The target was an MPN domain-containing protein from Sphingomonadales, and the sequence used may be just one domain of it. The site was a largely hydrophobic patch formed by one face of a helix and the strands and loops beside it.

Target sequence: MRLAIPAGVPTPSTAGTQSGQRNHMHLNAMLLYLREQIFAHGGGNEHLHAIFLDADRGFLADRRIVSGNGTALALRMRALFTMALQIGSRSLIVAHNHPSGDCRPSVHDIAATRRMAAIAAALDIELLDHIIITPDRAYSMRAGGDL

The starting design was a 93-residue minibinder: DDLFLLRIIIEIIRRAVAKVRSPGEAEFLIRLLRALMSNSSNPRFKRKARKIIKLLARLESASEEEREEFRELIEEKMEELEEVVYEEEEEEQ

Here is the predicted structure of the unmutated complex.
Amino acid sequence: MRLAIPAGVPTPSTAGTQSGQRNHMHLNAMLLYLREQIFAHGGGNEHLHAIFLDADRGFLADRRIVSGNGTALALRMRALFTMALQIGSRSLIVAHNHPSGDCRPSVHDIAATRRMAAIAAALDIELLDHIIITPDRAYSMRAGGDL
Amino acid sequence: DDLFLLRIIIEIIRRAVAKVRSPGEAEFLIRLLRALMSNSSNPRFKRKARKIIKLLARLESASEEEREEFRELIEEKMEELEEVVYEEEEEEQ
Repeated sequence: MRLAIPAGVPTPSTAGTQSGQRNHMHLNAMLLYLREQIFAHGGGNEHLHAIFLDADRGFLADRRIVSGNGTALALRMRALFTMALQIGSRSLIVAHNHPSGDCRPSVHDIAATRRMAAIAAALDIELLDHIIITPDRAYSMRAGGDL
Repeated sequence: DDLFLLRIIIEIIRRAVAKVRSPGEAEFLIRLLRALMSNSSNPRFKRKARKIIKLLARLESASEEEREEFRELIEEKMEELEEVVYEEEEEEQ
């Protein structure tokens, strides 16, 4: 059996432990939800999904983020932040898939994530995490130290 | 802090229950609740979630006349489940 997250990469809150840590208990349900949303459109294309939260991290909405300029993560930032401002979001969780099936971030993914966090911060919005999801694995930018 | 993830998923389920129109939609919500249960050590949470799962299964097979009644009952039970989560959150903070 393979880990849902690549070996050595901590989960969004803490690295997994054997004691039934709370930090692992709810990540699996969140990943189940995100996979359903992302893979509803097929795994052959890159899809970006965002969860919009208020100042107390209460759920406001979630949306698939689309752009007329293509599929690259960097090109969808304008659409993401337009929606965040319209919804009144104060924090975000975002996720996308890699059609290749490899959840490891590219150098470009890491750079785009950091740029996204900087833009969010300038708008008084916190990017809580960016998660790369495949059908059987996930990579958290926050847990991996890339955010 | 993974308790906020629990709150997010519960609210997603609550909103989705109000919109369930087909059997497949209820089945996915049941899978989410089971995932939350399997990772919980709180017997009150598990008991409340199990009741909601049973109601969702009945909603899946309910007649049109019964569906709104089941939705209302499920909403009441979801509010009770949220109360358990808030109590757990207060105890841990």

All structures and binding outcomes here came from prediction, and none was measured in an assay.

The binder engaged the site with two helices. Helix 1 ran from the target's H26 across M30 toward L53 and F59, while helix 2 lay against the target's M25, A29, L32, Y33 and E36. Each mutant was built on the baseline, meaning the best design so far, and compared with it. Changes came in pairs, so neither partner could take sole credit or blame.

When F4L and L6Y were introduced into helix 1, predicted binding weakened. The binder's F4 had packed against the target's R57 and L128, and the smaller leucine reached only R57. Tyrosine at position 6 met the target's H26 just as leucine had. The pair probably gave up hydrophobic coverage for nothing in return, and the starting design remained the baseline.

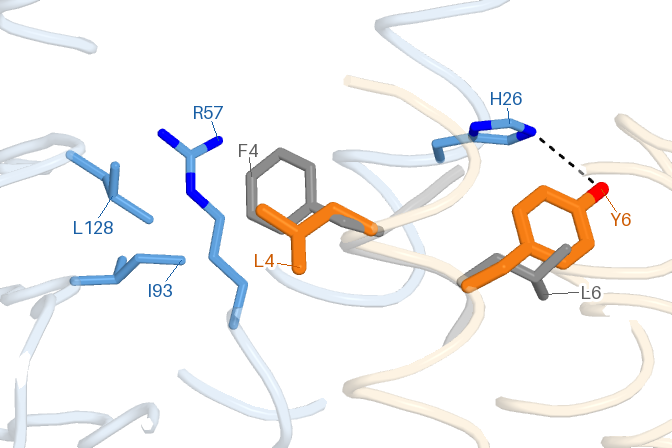
F4L and L6Y near the target's H26, R57 and L128, with old side chains gray, new ones orange and target residues blue. Only one of the repeated predictions is pictured each time, with dashes for its possible hydrogen bonds; the description keeps to bonds found in a majority of the models.

Taken together, L5F in helix 1 and A35I in helix 2 appeared to favor binding in the prediction. Phenylalanine kept the leucine's contacts with the target's H26 and L27 and also reached its L3 and M30. Isoleucine added the target's L32 to the A29 contact that alanine had made. The binder's F4 also picked up the target's L53 and I93. Both larger side chains plausibly filled spare room against a greasy surface, and this became the baseline.

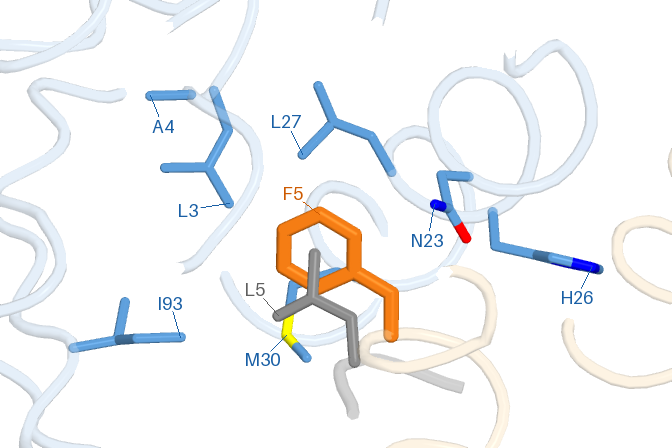
L5F among the target's L3, H26, L27 and M30.

After D2K and A16K, predicted binding improved. In the binder's N-terminal loop, D2 had by then only grazed the target's N23, whereas lysine packed against S19. On helix 1, A16 had made no steady contact, and lysine reached the target's Y33. Lysine's long hydrocarbon stem can lie against a surface while its charge stays in water, which may have helped at these edges. Both changes were carried forward.

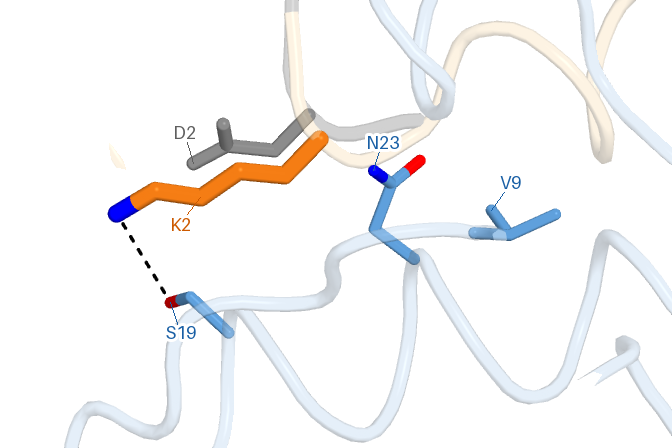
D2K beside the target's S19 and N23.

R15F with N39T sent predicted affinity sharply down. The binder's R15, on helix 1, had hydrogen-bonded to the target backbone at F59 and L60, and phenylalanine could only pack on F59. On helix 2, N39 had hydrogen-bonded to the target's M25 backbone, H26 and N28, of which threonine kept only the H26 bond. New polar contacts from the binder's E11 and K16 apparently could not compensate, and the pair was dropped.

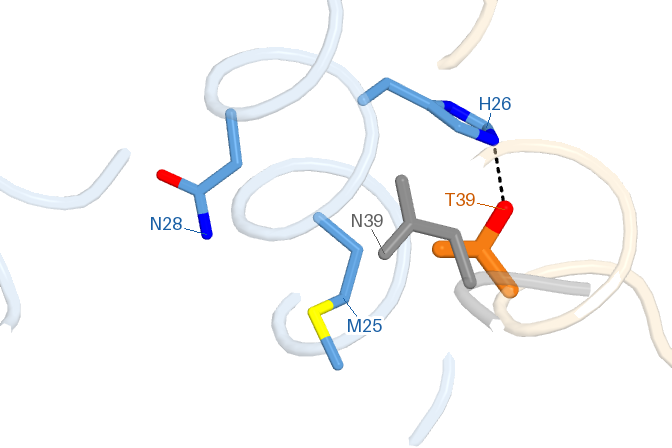
N39T with the target's M25, H26 and N28.

With I9W and L32F introduced, modelled binding became much weaker and the pose shifted. The binder's I9 had sat on the target's A29, M30 and Y33. Tryptophan kept A29 but lost the other two, hydrogen-bonding to H26 instead. Phenylalanine at binder position 32 also lost the target's Y33. These central positions probably lacked room for large rings, so the baseline stayed.

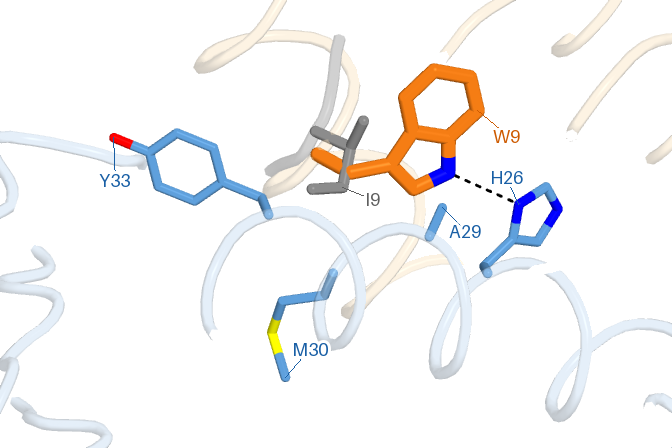
I9W against the target's H26, A29, M30 and Y33.

The combination of I9Y and E11F, both in helix 1, appeared to strongly disfavor predicted binding. No reliable pose emerged, so there were no new contacts to compare with those of I9 on the target helix or E11 on the target's F59. Crowding at position 9 would fit the tryptophan result, but that remained a guess. Neither change was kept.

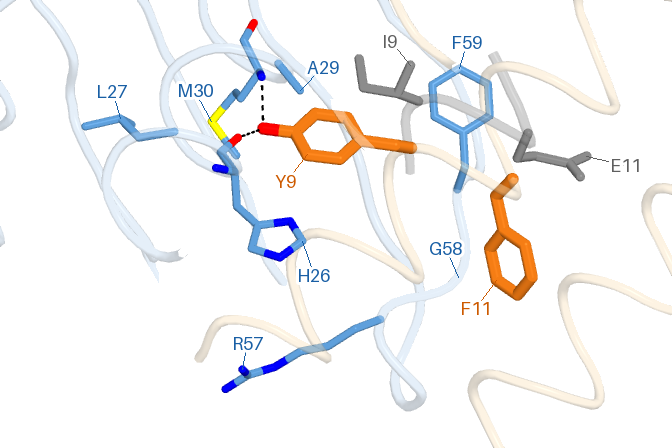
I9Y and E11F near the target's A29, M30 and F59.

Computed binding deteriorated after L6M and N39M. Methionine at position 6 lost the leucine's steady contact with the target's H26. Methionine at 39 still packed on H26 but made none of the asparagine's hydrogen bonds. A nonpolar side chain seemed a poor match for the polar groups there, and the mutant was set aside.

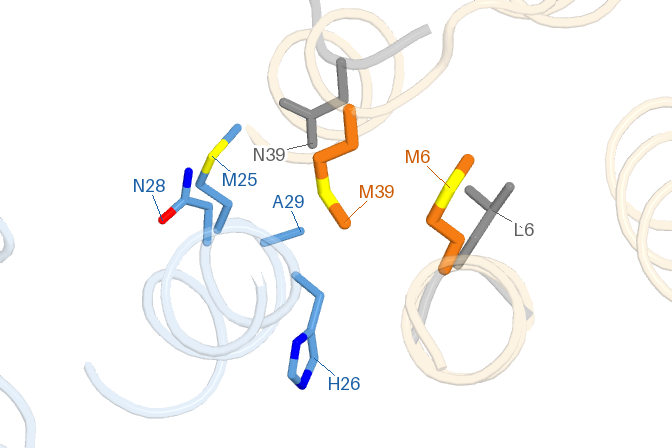
N39M and L6M around the target's M25, H26 and N28.

For F28Y and L36M, both in helix 2, the affinity prediction fell steeply. Tyrosine gained a hydrogen bond to the target's Q37 but lost the phenylalanine's packing on the target's L32. Methionine gave up the leucine's contact with the target's H26 and only brushed A29, and the binder's N39 lost H26 too. Helix 2 may have been seated less well, and the baseline held.

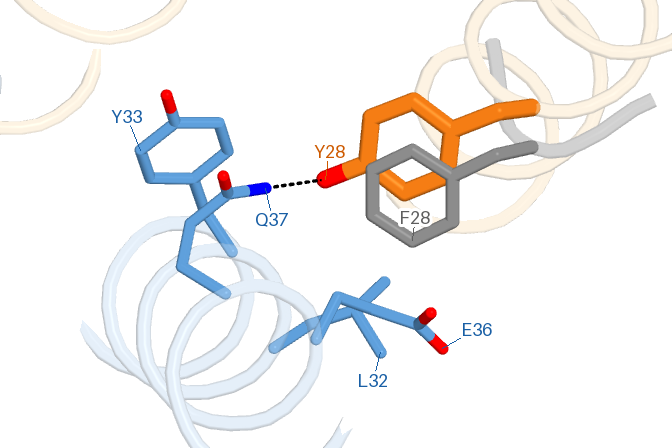
F28Y with the target's L32, Y33, E36 and Q37.

Introducing L3Y and F28L improved predicted binding. On helix 1, tyrosine just grazed the target's N23, where leucine had made no steady contact. Leucine at 28 covered the same target residues as phenylalanine, namely L32, Y33 and E36, so a ring was evidently dispensable. The binder's R31 gained a salt bridge to the target's E36, but that bridge had also appeared in weaker mutants, so the contacts did not fully explain the gain. This became the baseline.

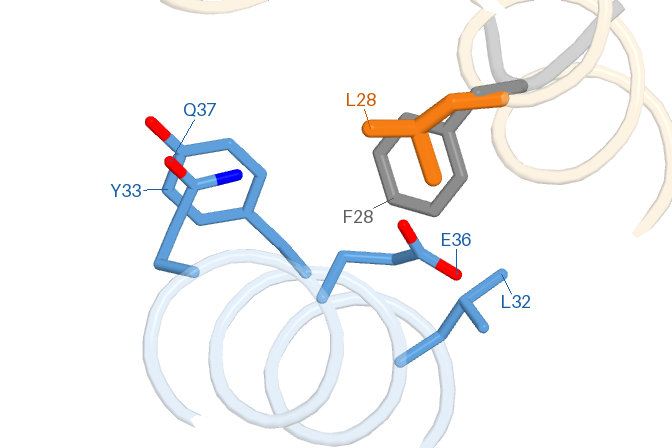
F28L beside the target's L32, Y33 and E36.

As a pair, F5Y and N39S appeared to disfavor binding in the model. Tyrosine touched the same target residues as phenylalanine, H26, L27 and M30, but brought a hydroxyl to a mostly nonpolar spot. The short serine kept the hydrogen bond to the target's H26 and lost those to the M25 backbone and N28. Either could have been costly, and neither was retained.

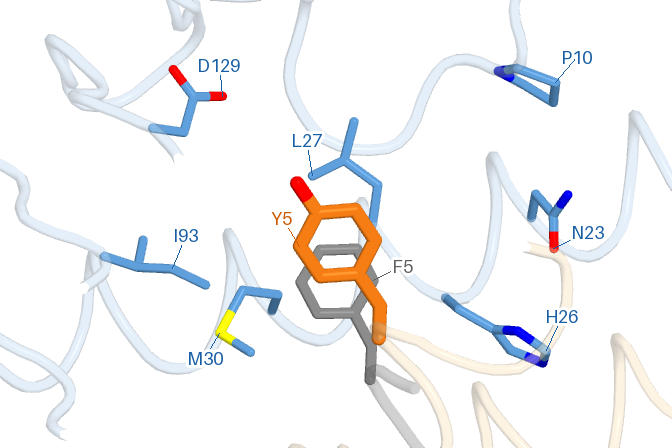
F5Y among the target's H26, L27 and M30.

Predicted binding deteriorated greatly after L32W and I35S in helix 2. Tryptophan lost the leucine's contact with the target's A29. Serine barely reached the target's A29 and L32, where isoleucine had packed on both and on N28. The binder's L28 and R31 also came off the target's L32. Extra bulk at one position and too little a turn away probably spoiled the fit, and the pair was discarded.

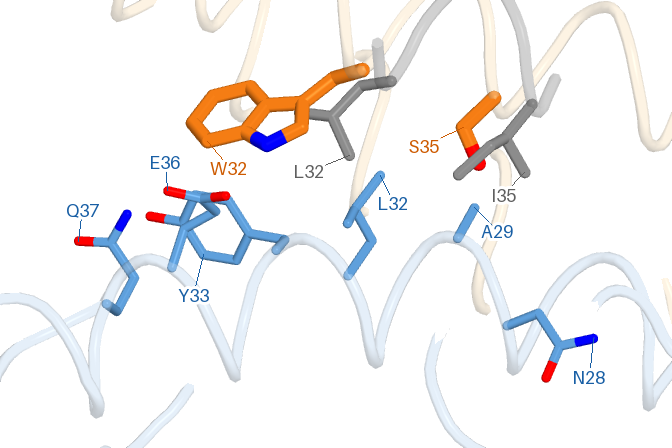
L32W and I35S facing the target's N28, A29, L32 and Y33.

I8V with I35G brought a large drop in predicted affinity. On helix 1, valine kept the target's M30 and L53 but no longer reached F59. Glycine left only a glancing contact with the target's L32, and the binder's L28 and R31 again lost that residue. Both changes removed hydrophobic surface, and glycine also tends to destabilize helices, so either effect may have contributed. The baseline was unchanged.

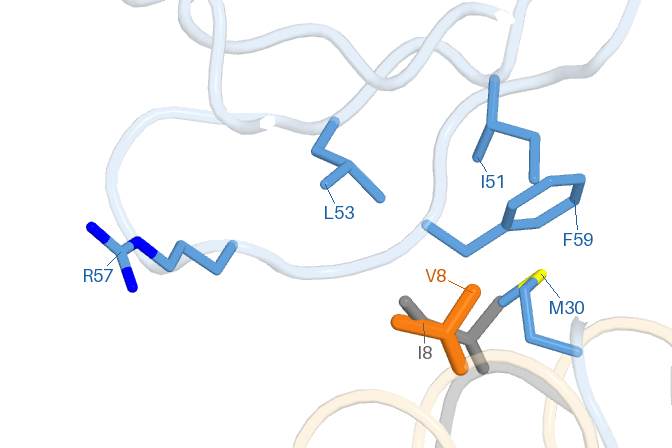
I8V with the target's M30, L53 and F59.

When K2Y and L36D were introduced, modelled binding weakened. In the baseline, K2 packed on the target's R22 despite their like charges, and its backbone hydrogen-bonded to N23. Tyrosine lost both and only skimmed H26. The binder's L36 had made little contact, but aspartate put a charge beside the target's nonpolar A29, which was probably unwelcome. The binder's L6 and N39 also stopped packing on H26. These changes were left behind.

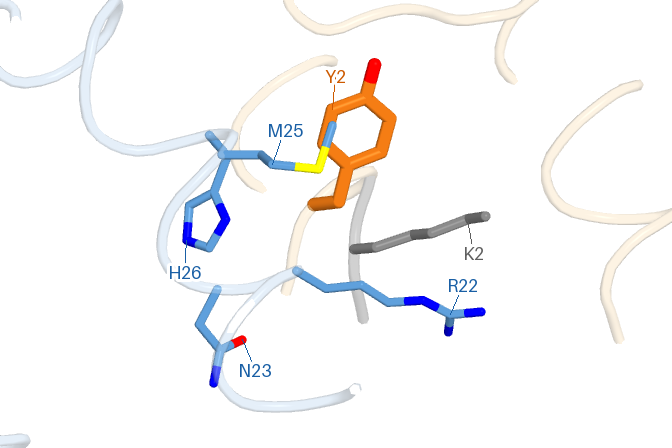
K2Y near the target's R22, N23 and H26.

Together, L6M and E11Q appeared to be binding-neutral in the prediction. Methionine packed on the target's H26 this time, as leucine did. Glutamine kept the glutamate's packing on the target's F59 and added a hydrogen bond to its backbone. This suggested that N39M had been the costlier half of the earlier L6M pair, without proving it. With no clear gain, the baseline stayed.

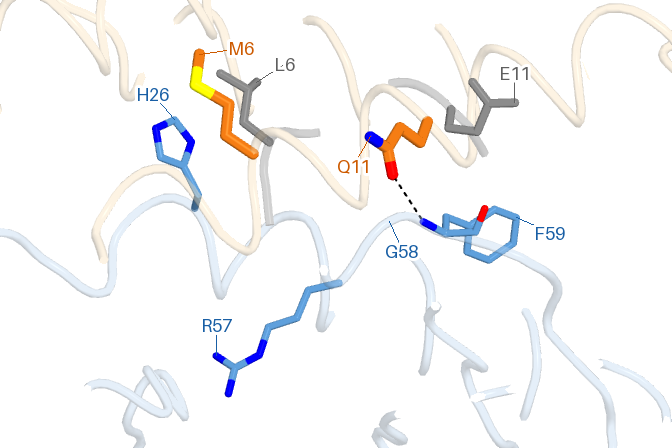
E11Q and L6M with the target's F59 and H26.

After R7E and N39Q, computed binding deteriorated. Neither arginine nor glutamate at position 7, on helix 1, made steady contact with the target. Glutamine hydrogen-bonded to the target backbone at M25 and H26 but lost the N28 bond and the packing on H26. Its extra methylene may have misplaced the amide, though the charge reversal at 7 could also have mattered. The pair was not kept.

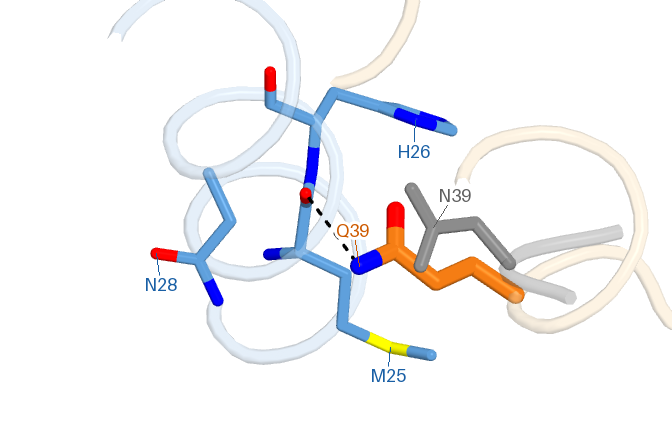
N39Q beside the target's M25, H26 and N28.

K2R with R31N left predicted affinity about flat. Arginine at position 2 packed on the target's M25 in place of R22. Asparagine at 31, on helix 2, lost the salt bridge to the target's E36 and hardly touched its L32. That bridge therefore looked dispensable, unless the other change offset its loss. The baseline was retained.

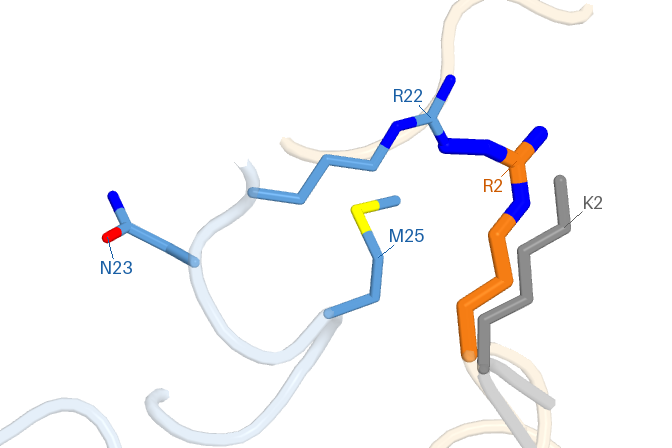
K2R near the target's R22, N23 and M25.

With I12V and L32V in the binder, predicted binding weakened greatly. On helix 1, the smaller valine still touched the target's Y33 and F59. Valine at 32 kept only the target's L32, losing A29 and Y33, and the binder's I9 also left A29. Along with the phenylalanine and tryptophan mutants, this suggested that position 32 needed leucine's particular size and shape. Both changes were dropped.

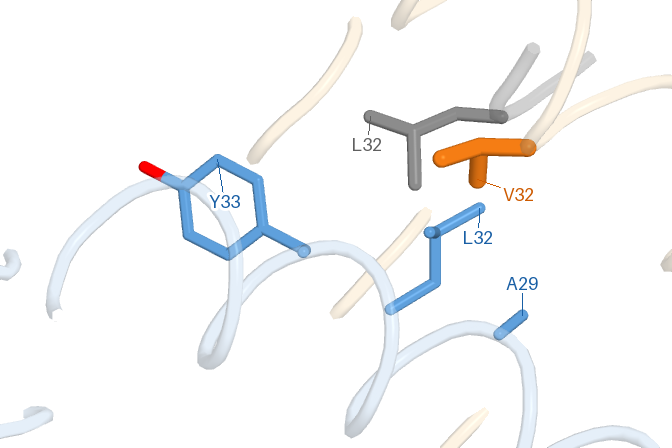
L32V facing the target's A29, L32 and Y33.

In combination, L28H and L36K appeared to strongly disfavor predicted binding, and no dependable pose was obtained. The binder's L28 had rested on the target's L32, Y33 and E36, while L36 had lightly touched H26 and A29. Replacing both leucines with polar residues may have disrupted the hydrophobic face of helix 2, but there were no contacts to confirm it. Neither change was adopted.

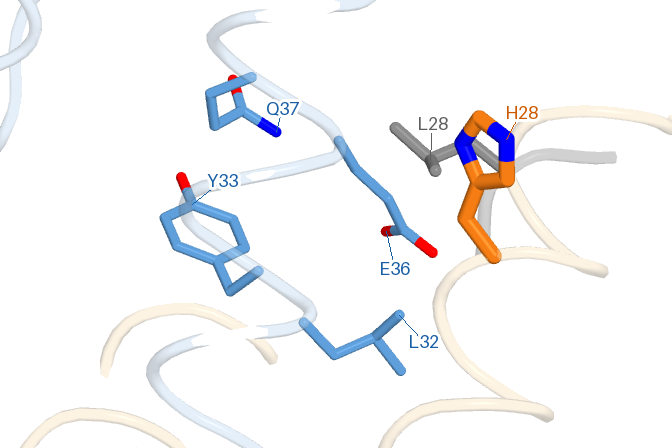
L28H with the target's L32, Y33, E36 and Q37.

The best design overall carried D2K, L3Y, L5F, A16K, F28L and A35I. It had a confidently modelled interface and was predicted to bind far better than the start.

Final sequence: DKYFFLRIIIEIIRRKVAKVRSPGEAELLIRLLRILMSNSSNPRFKRKARKIIKLLARLESASEEEREEFRELIEEKMEELEEVVYEEEEEEQ

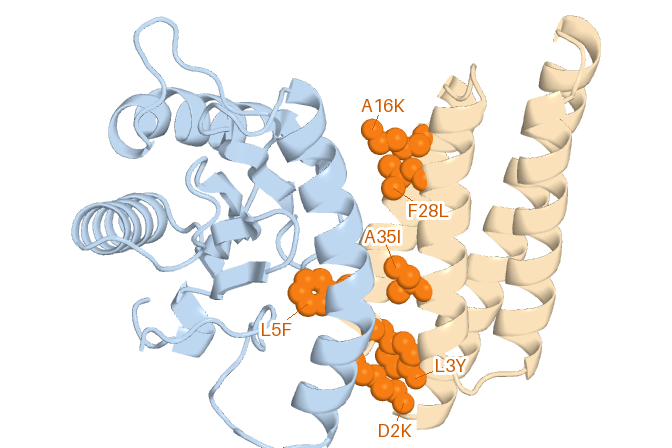
The final complex, with the target pale blue, the binder pale orange and side chains that differ from the start as orange spheres.

What the predictions favored against this target was closely fitted hydrophobic packing with polar anchors at the edges, although the paired changes made each single-position preference an inference. On binder helix 1, that meant phenylalanines at 4 and 5, over the target's L53, I93 and L128 and its H26, L27 and M30 respectively. Isoleucines at 8, 9 and 12 covered the target's A29, M30, Y33 and F59. On helix 2, it meant leucines at 28 and 32 and isoleucine at 35 around the target's A29, L32 and Y33, with leucine kept at 36.

At the edges, the predictions favored asparagine at binder position 39 for hydrogen bonds to the target's M25, H26 and N28, arginine at 15 for the target backbone at L60, and long basic side chains at 2 and 16. Binder positions 6, 11 and 31 seemed to tolerate some substitution. The things to avoid were large rings at 9 or 32, smaller side chains in the hydrophobic center at 8, 12, 32 or 35, polar groups at 28, charge at 36, and replacing N39.